Client: The target is carbon monoxide dehydrogenase from a Deltaproteobacteria bacterium, possibly just one domain: MIFDGKIDLDVPLQKAWDFLIDINKFSTCLPGIDEVKQIDDKTFDGMISANVGPISGKFNFRSTILESRPPEQMVVRTQGTDTVTKSTVNADMTVDLHSMSETKSQMDYKADVQIKGRLGILGDMVLRATATLILQEFTRRLRKGLGEQV
My starting design is a 76-residue minibinder: SQEELLKIIKTESHRPLVDYYSKELGIDKEKANEIVKGLHDKAEKEGLFGKSMLNPNPEKYEKQEFAFDVIDKELQ

This is the structural model for those sequences.
Amino acid sequence: MIFDGKIDLDVPLQKAWDFLIDINKFSTCLPGIDEVKQIDDKTFDGMISANVGPISGKFNFRSTILESRPPEQMVVRTQGTDTVTKSTVNADMTVDLHSMSETKSQMDYKADVQIKGRLGILGDMVLRATATLILQEFTRRLRKGLGEQV
Amino acid sequence: SQEELLKIIKTESHRPLVDYYSKELGIDKEKANEIVKGLHDKAEKEGLFGKSMLNPNPEKYEKQEFAFDVIDKELQ
């Protein structure tokens, strides 16, 4: 499944970049995030819990930064295993930041998500609707987190 | 259209779960439908087709039974 979009941000490019690379700040934007640990300069582990109606999920994930071109691009690969459904999720994400003005920036994202196992029985329509809701909440939290910076 | 997305999740998730219980686990179709209906009704009562589905209350989460938890218990 491919997910892409554009998020307009009321902050300069460098402030958006500094927020995204700070795992403690960035992780607050992830709905259902429990704990995140930095393993090394490019790798972090975490856990996300969420419910989709009658389906619960608790994902242990590892994210690896494959490429970082500050302050404009980051490529991240995430692998997660859900302990409840015995499902695996693999996501390749590219994030591009663009300066729109001295006070505004835009985040362009593209994610290629592969889901295997029991979670996949929900089908593309349900999973895509769920991912869209997650992305909407992520966007809301991202804007709020950036608005709280000086 | 957040309402449309929530409606899709609620209405379109029933049949895939019924098919899973009946086809993959060999449970009778009528029983599978009753199980899934019960799980949907519980999820709706707990607000899991709304904003709280992304941030479940930890206290409620410990006491909830969900589709795959129910399946694992029945396969013992």
Where does it sit?

Consultant: The binder's first helix lies along a largely hydrophobic helical stretch of the target, from I121 to L133. Its second helix, long loop and third helix gather around the target's G53–P54 loop and the adjoining strands. Every structure and change in binding here is computed, not measured.

Client: With that design as the parent, does E12A+F68M improve binding?

Consultant: No, it predicts a large regression, with no reliable binding pose. In the parent, E12 rests against target M125, while F68 nestles among target I55, T85, R118 and I121. Losing either the long side chain or the aromatic ring could be responsible.

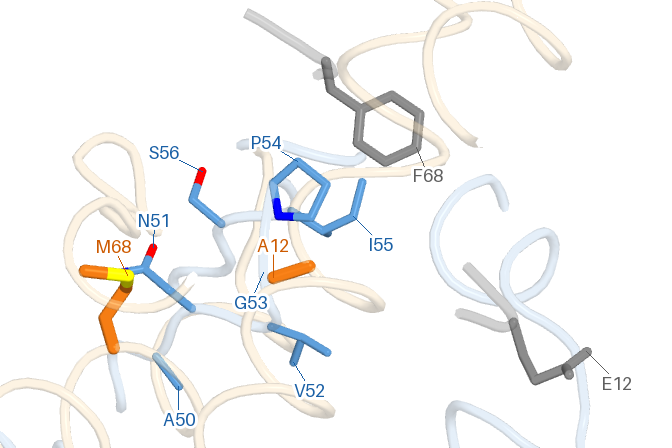
E12A+F68M laid onto the parent's pose near target A50 to S56, with old side chains gray, new ones orange and target residues blue. Dashes in these pictures mark polar contacts in a single prediction; the description keeps to bonds found in a majority of the models.

Client: Does P16V hurt binding?

Consultant: No, predicted binding is essentially unchanged. In the first helix, valine keeps proline's contact with target L122 and adds I121. Either small nonpolar residue seems adequate.

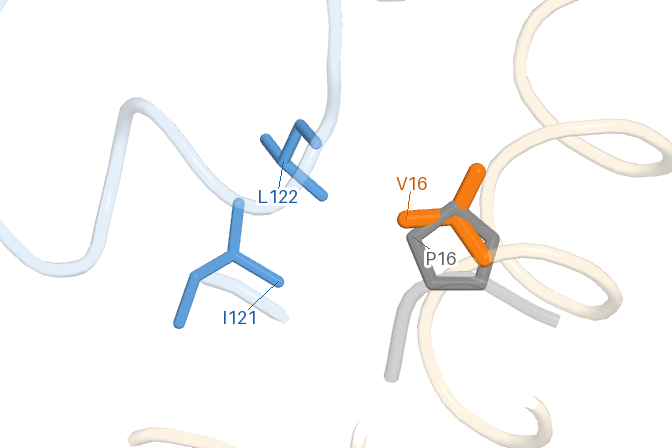
P16V beside target I121 and L122.

Client: True or false: N55D strengthens binding.

Consultant: False; modelled binding stays about level. The loop asparagine's hydrogen bond to target R141 becomes a salt bridge, and aspartate also bonds to the backbone of target G32. The cost of stripping water from a charge may cancel the gain.

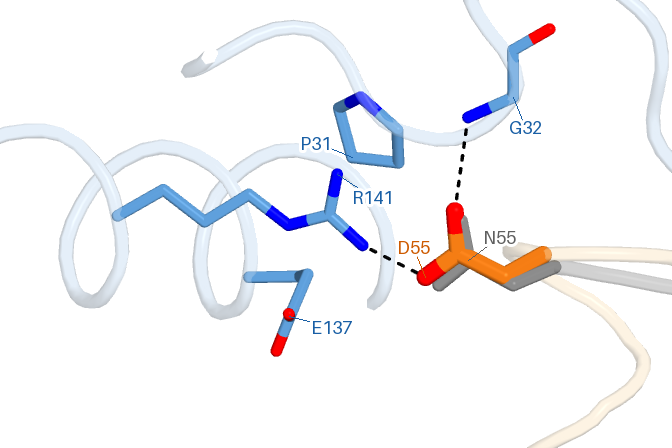
N55D with target P31, G32, E137 and R141.

Client: I'm worried L5I+D72N might wreck binding. Should I be?

Consultant: Yes, binding is predicted to worsen. Isoleucine keeps leucine's contacts with target A129, T132 and L133, though binder I8 loses A129. In the third helix, neutral asparagine gives up D72's salt bridge to target R118. That is a plausible cause, but neither change is tested alone.

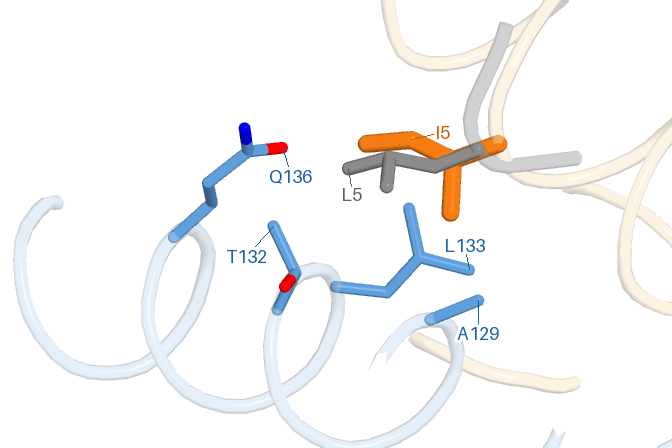
L5I against target A129, T132, L133 and Q136.

Client: Is the L5A mutant a stronger binder than the parent?

Consultant: No, it is predicted to be far weaker, with no dependable pose. Alanine is probably too short to cover target A129, T132 and L133, suggesting that this end of the first helix needs hydrophobic bulk.

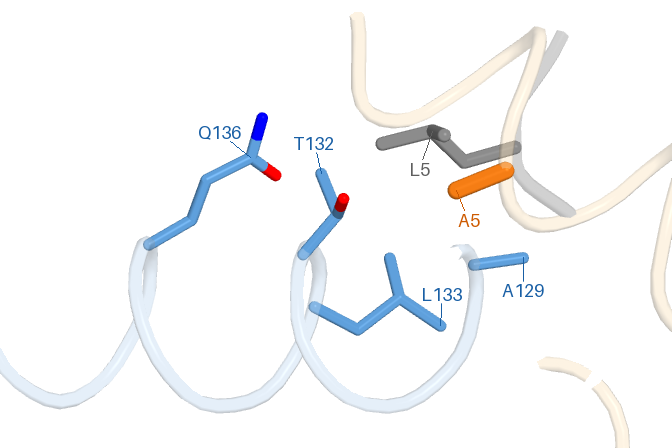
L5A with target A129, T132, L133 and Q136.

Client: Describe the binding consequence of L6I+A67E.

Consultant: Decline, as predicted. Isoleucine only grazes target L133, where leucine sat snugly. At the start of the third helix, glutamate loses A67's backbone hydrogen bond to target P54 and merely brushes N60. Binder F66 and F68 also lose contacts, with target S56 and I121 respectively. Either change could be the cause.

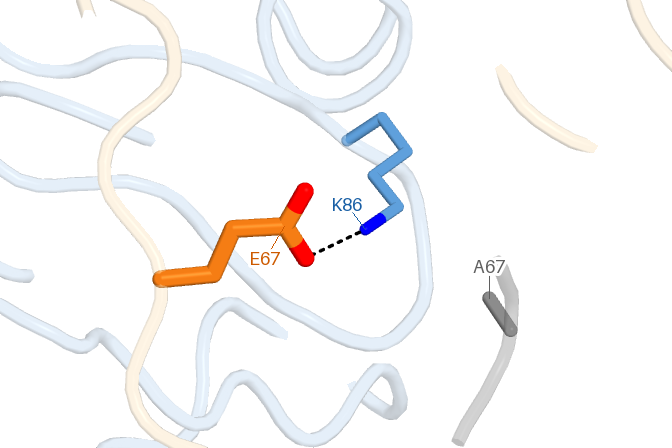
A67E near target K86, with the old binder laid onto the new pose.

Client: Does Y20Q represent an improvement?

Consultant: No; predicted binding is neither better nor worse. Glutamine touches target I121 as tyrosine did, so this first-helix position seems not to need a ring. Binder E24 gains a salt bridge to target R118, while the binder's loop loses some contact with target N51 and S56.

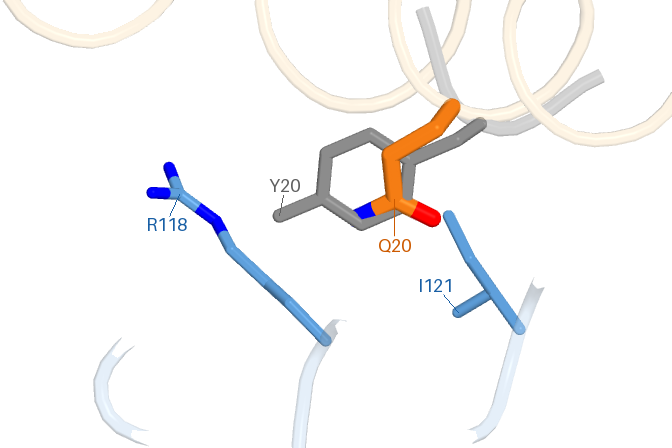
Y20Q beside target R118 and I121.

Client: Does A43I hurt?

Consultant: Yes, it hurts predicted binding. This second-helix alanine fits against target G53 and P54, whereas isoleucine keeps only P54. Binder L48 and Y61 also lose contact with target N51 and S56 respectively, so the added bulk probably disturbs a close fit.

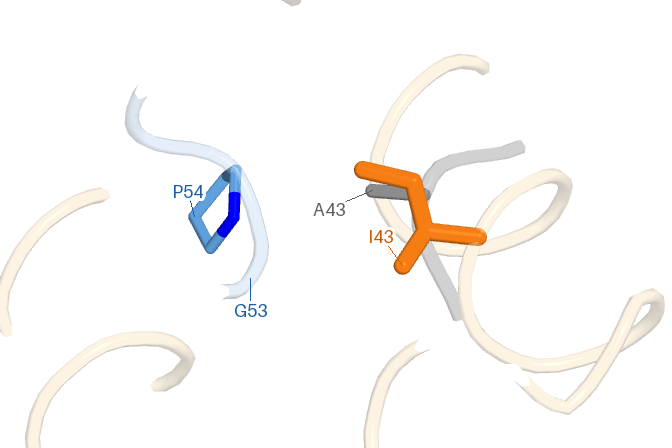
A43I against target G53 and P54.

Client: True or false: S52N strengthens binding.

Consultant: True, predicted binding improves. The loop serine has no steady target contact, and asparagine only skims target N51, but neighbouring binder M53 gains a backbone hydrogen bond to N51. The benefit may be indirect, through the loop's shape. This mutant becomes the parent.

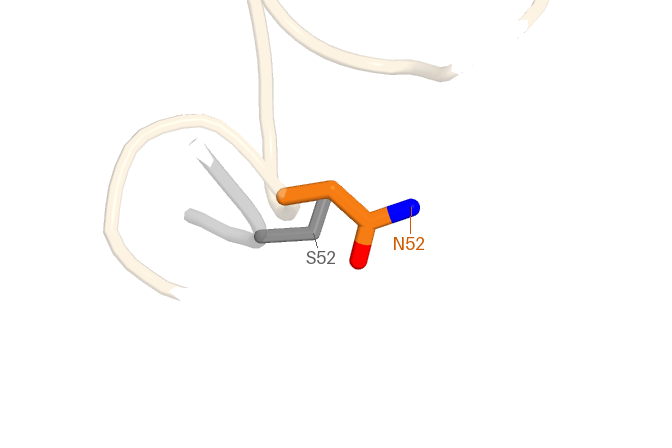
S52N, with no target residue close enough to be drawn.

Client: Should I worry about L6Q+A67F?

Consultant: No, it is expected to enhance binding. Glutamine keeps leucine's contact with target L133. In this parent A67 hardly reaches target P54 and I55; phenylalanine lies against both and makes a backbone hydrogen bond to P54. Binder L39, A43 and L48 also gain contacts with the target's G53–P54 loop, although contacts with target L122 and the newly gained bond to N51 go. A ring covering that nonpolar patch is an appealing explanation, but the credit cannot be divided. Both changes join S52N in the new parent.

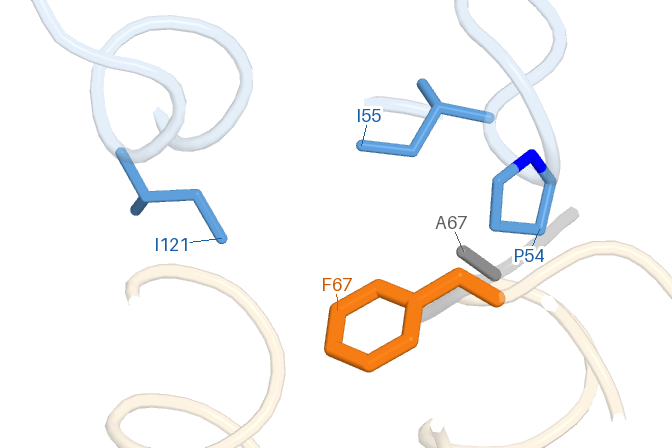
A67F with target P54, I55 and I121.

Client: Is F49Y a stronger binder than that parent?

Consultant: No, far weaker in the prediction. The loop phenylalanine covers target G53 and P54; tyrosine keeps only P54, and binder L39 and A43 lose contacts with the same target loop. The added hydroxyl may be hard to accommodate in so close a fit.

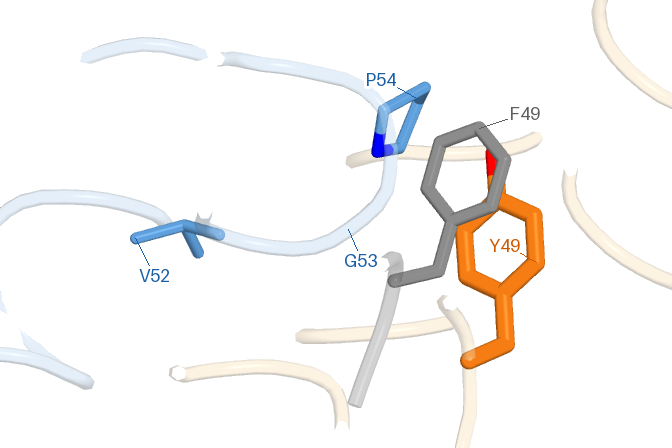
F49Y beside target V52, G53 and P54.

Client: What effect does L54M have?

Consultant: None, by prediction. This loop leucine sits among target P31, A50, I134 and E137. Methionine keeps P31, I134 and the backbone hydrogen bond to target G32, which apparently suffices. The parent keeps leucine.

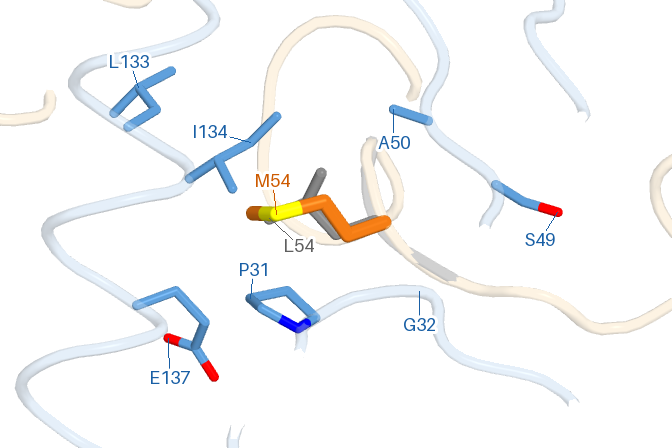
L54M among target P31, G32, A50, I134 and E137.

Client: Does I9L+L54M improve binding?

Consultant: No, it predicts a large regression, and no convincing pose emerges. Since L54M alone is tolerated, suspicion falls on I9L. The first-helix isoleucine fits against target A129, T130 and L133, and leucine's different branching may not suit that surface.

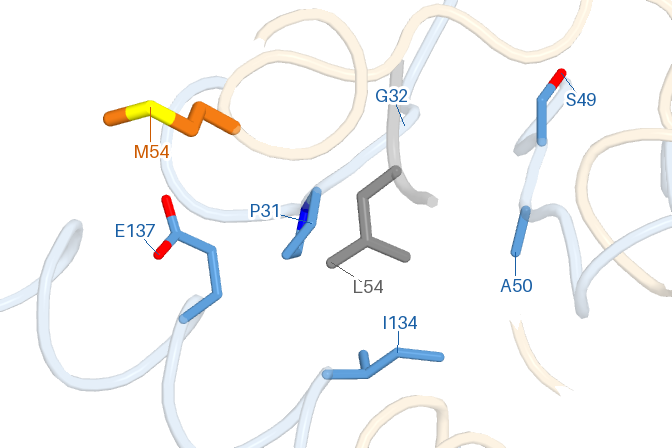
L54M laid onto the parent's pose, near target P31, G32, I134 and E137.

Client: Does E12K hurt binding?

Consultant: Yes, severely in the prediction, which finds no trustworthy pose. Glutamate lies against target M125 without a salt bridge, so the contacts don't explain this. Its negative charge might matter, which would also fit the earlier mutant containing E12A.

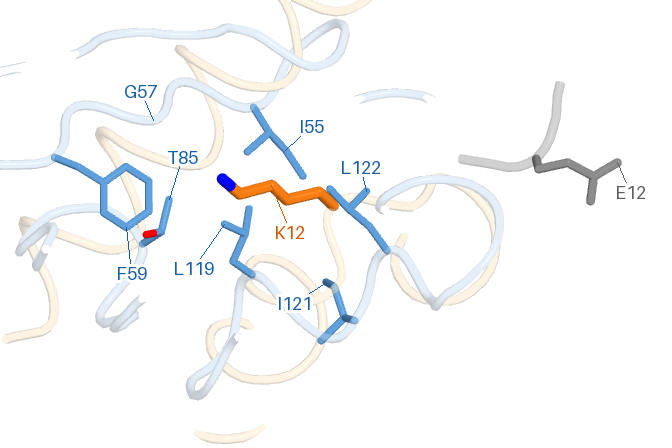
E12K laid onto the parent's pose, with target I55, F59, I121 and L122.

Client: True or false: I9L+L54I strengthens binding.

Consultant: False; predicted binding gets much weaker, again without a reliable pose. The parent's contacts around target T130 and P31 are both at stake. I9L could account for the loss, so this says little about isoleucine at binder position 54.

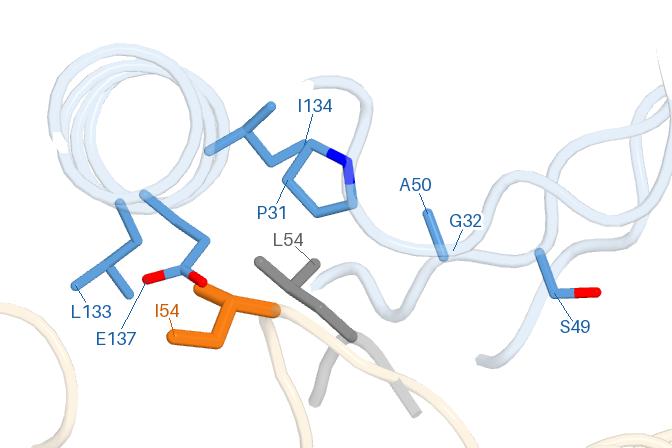
L54I with target P31, G32, I134 and E137.

Client: Might L54Y+F67Y wreck binding?

Consultant: Yes, binding is predicted to worsen sharply. Y54 still touches target P31, I134 and E137, but loses A50 and the backbone bond to G32. Y67 shifts from target I55 toward G53 and loses its backbone bond to P54. Extra bulk or a hydroxyl at either position could be pulling the backbones out of alignment.

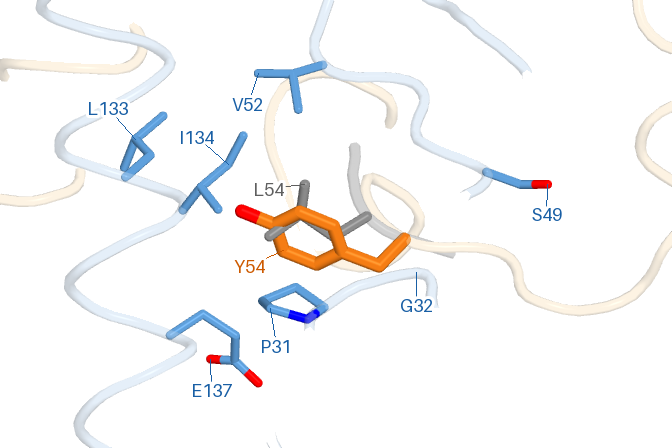
L54Y among target P31, G32, I134 and E137.

Client: Is F66D stronger than the parent?

Consultant: No, it is computed to be far weaker. The loop phenylalanine lies across target P54 and S56, while aspartate only brushes I55, S56 and V84. A short, charged side chain probably cannot replace that broad nonpolar face.

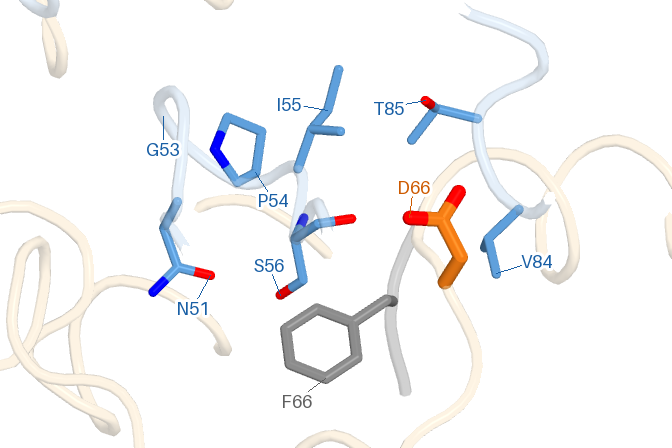
F66D near target P54, I55, S56 and V84.

Client: And Y20I?

Consultant: Decline, and a large predicted one. Isoleucine still touches target I121, but binder L17 loses that contact, Q6 leaves target L133, and L54 loses its backbone bond to target G32. Glutamine was tolerated in an earlier parent, so the trouble may be isoleucine's branching next to the helix backbone more than the missing ring.

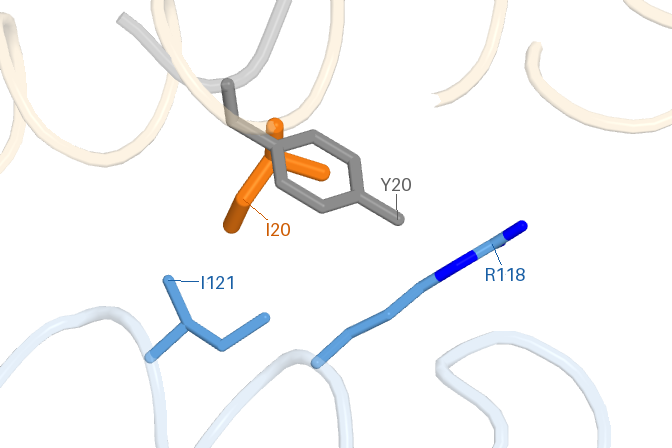
Y20I beside target R118 and I121.

Client: Does L17I+L39Y represent an improvement?

Consultant: No, a large predicted regression. In the first helix, I17 keeps target I55 but trades I121 for L122. In the second, tyrosine scarcely reaches target P54, which leucine sat against. The backbone bonds to target G32 and P54 both disappear. Altered shape at either position could unseat the binder.

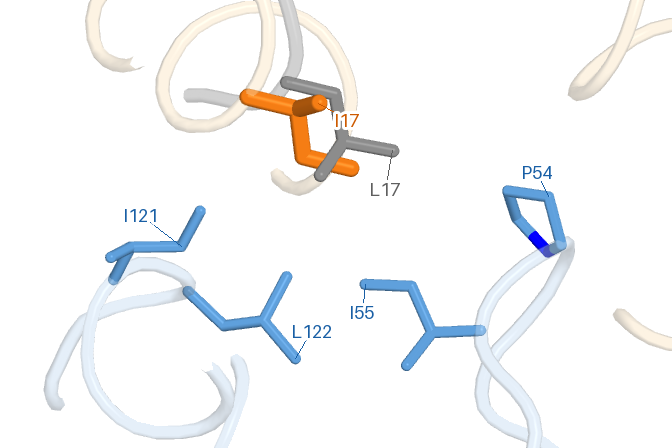
L17I with target P54, I55, I121 and L122.

Client: Which design comes out best overall?

Consultant: The one carrying L6Q+S52N+A67F, predicted to bind far better than the start, with a confidently modelled interface: SQEELQKIIKTESHRPLVDYYSKELGIDKEKANEIVKGLHDKAEKEGLFGKNMLNPNPEKYEKQEFFFDVIDKELQ

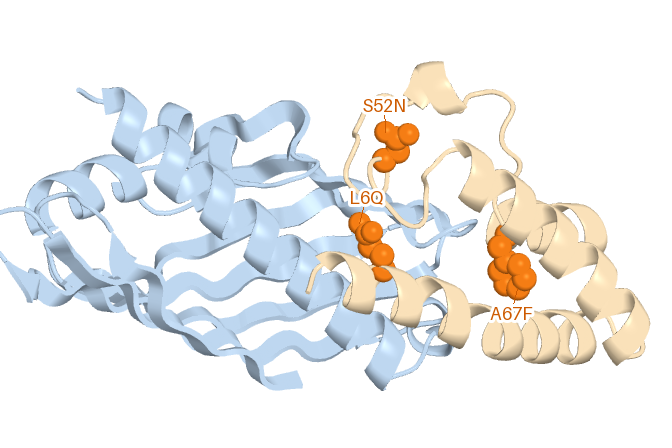
The final complex, with the target pale blue, the binder pale orange and side chains that differ from the start as orange spheres.

Client: So what does this target want from a binder?

Consultant: The predictions favor a close hydrophobic fit in two areas. Along the target's A129–L133 stretch, they favor binder L5 for its bulk and I9 for its shape, with E12 retained beside target M125. Around target G53, P54 and I55, they favor phenylalanines at binder 49, 66 and 67 and a small residue at 43, with L17, L39 and F68 left in place. F67's support comes only in combination with Q6.

In the binder's loop, they favor asparagine at 52 and leucine or methionine at 54. The best design also has backbone hydrogen bonds to target G32, N51, G53 and P54, and D72's salt bridge to target R118. Binder positions 16 and 55 tolerate the changes tried, without gain.

The predictions argue against shrinking L5, reversing E12's charge, enlarging A43, adding a hydroxyl to F49, or putting isoleucine at 20 or aspartate at 66, and probably against leucine at 9.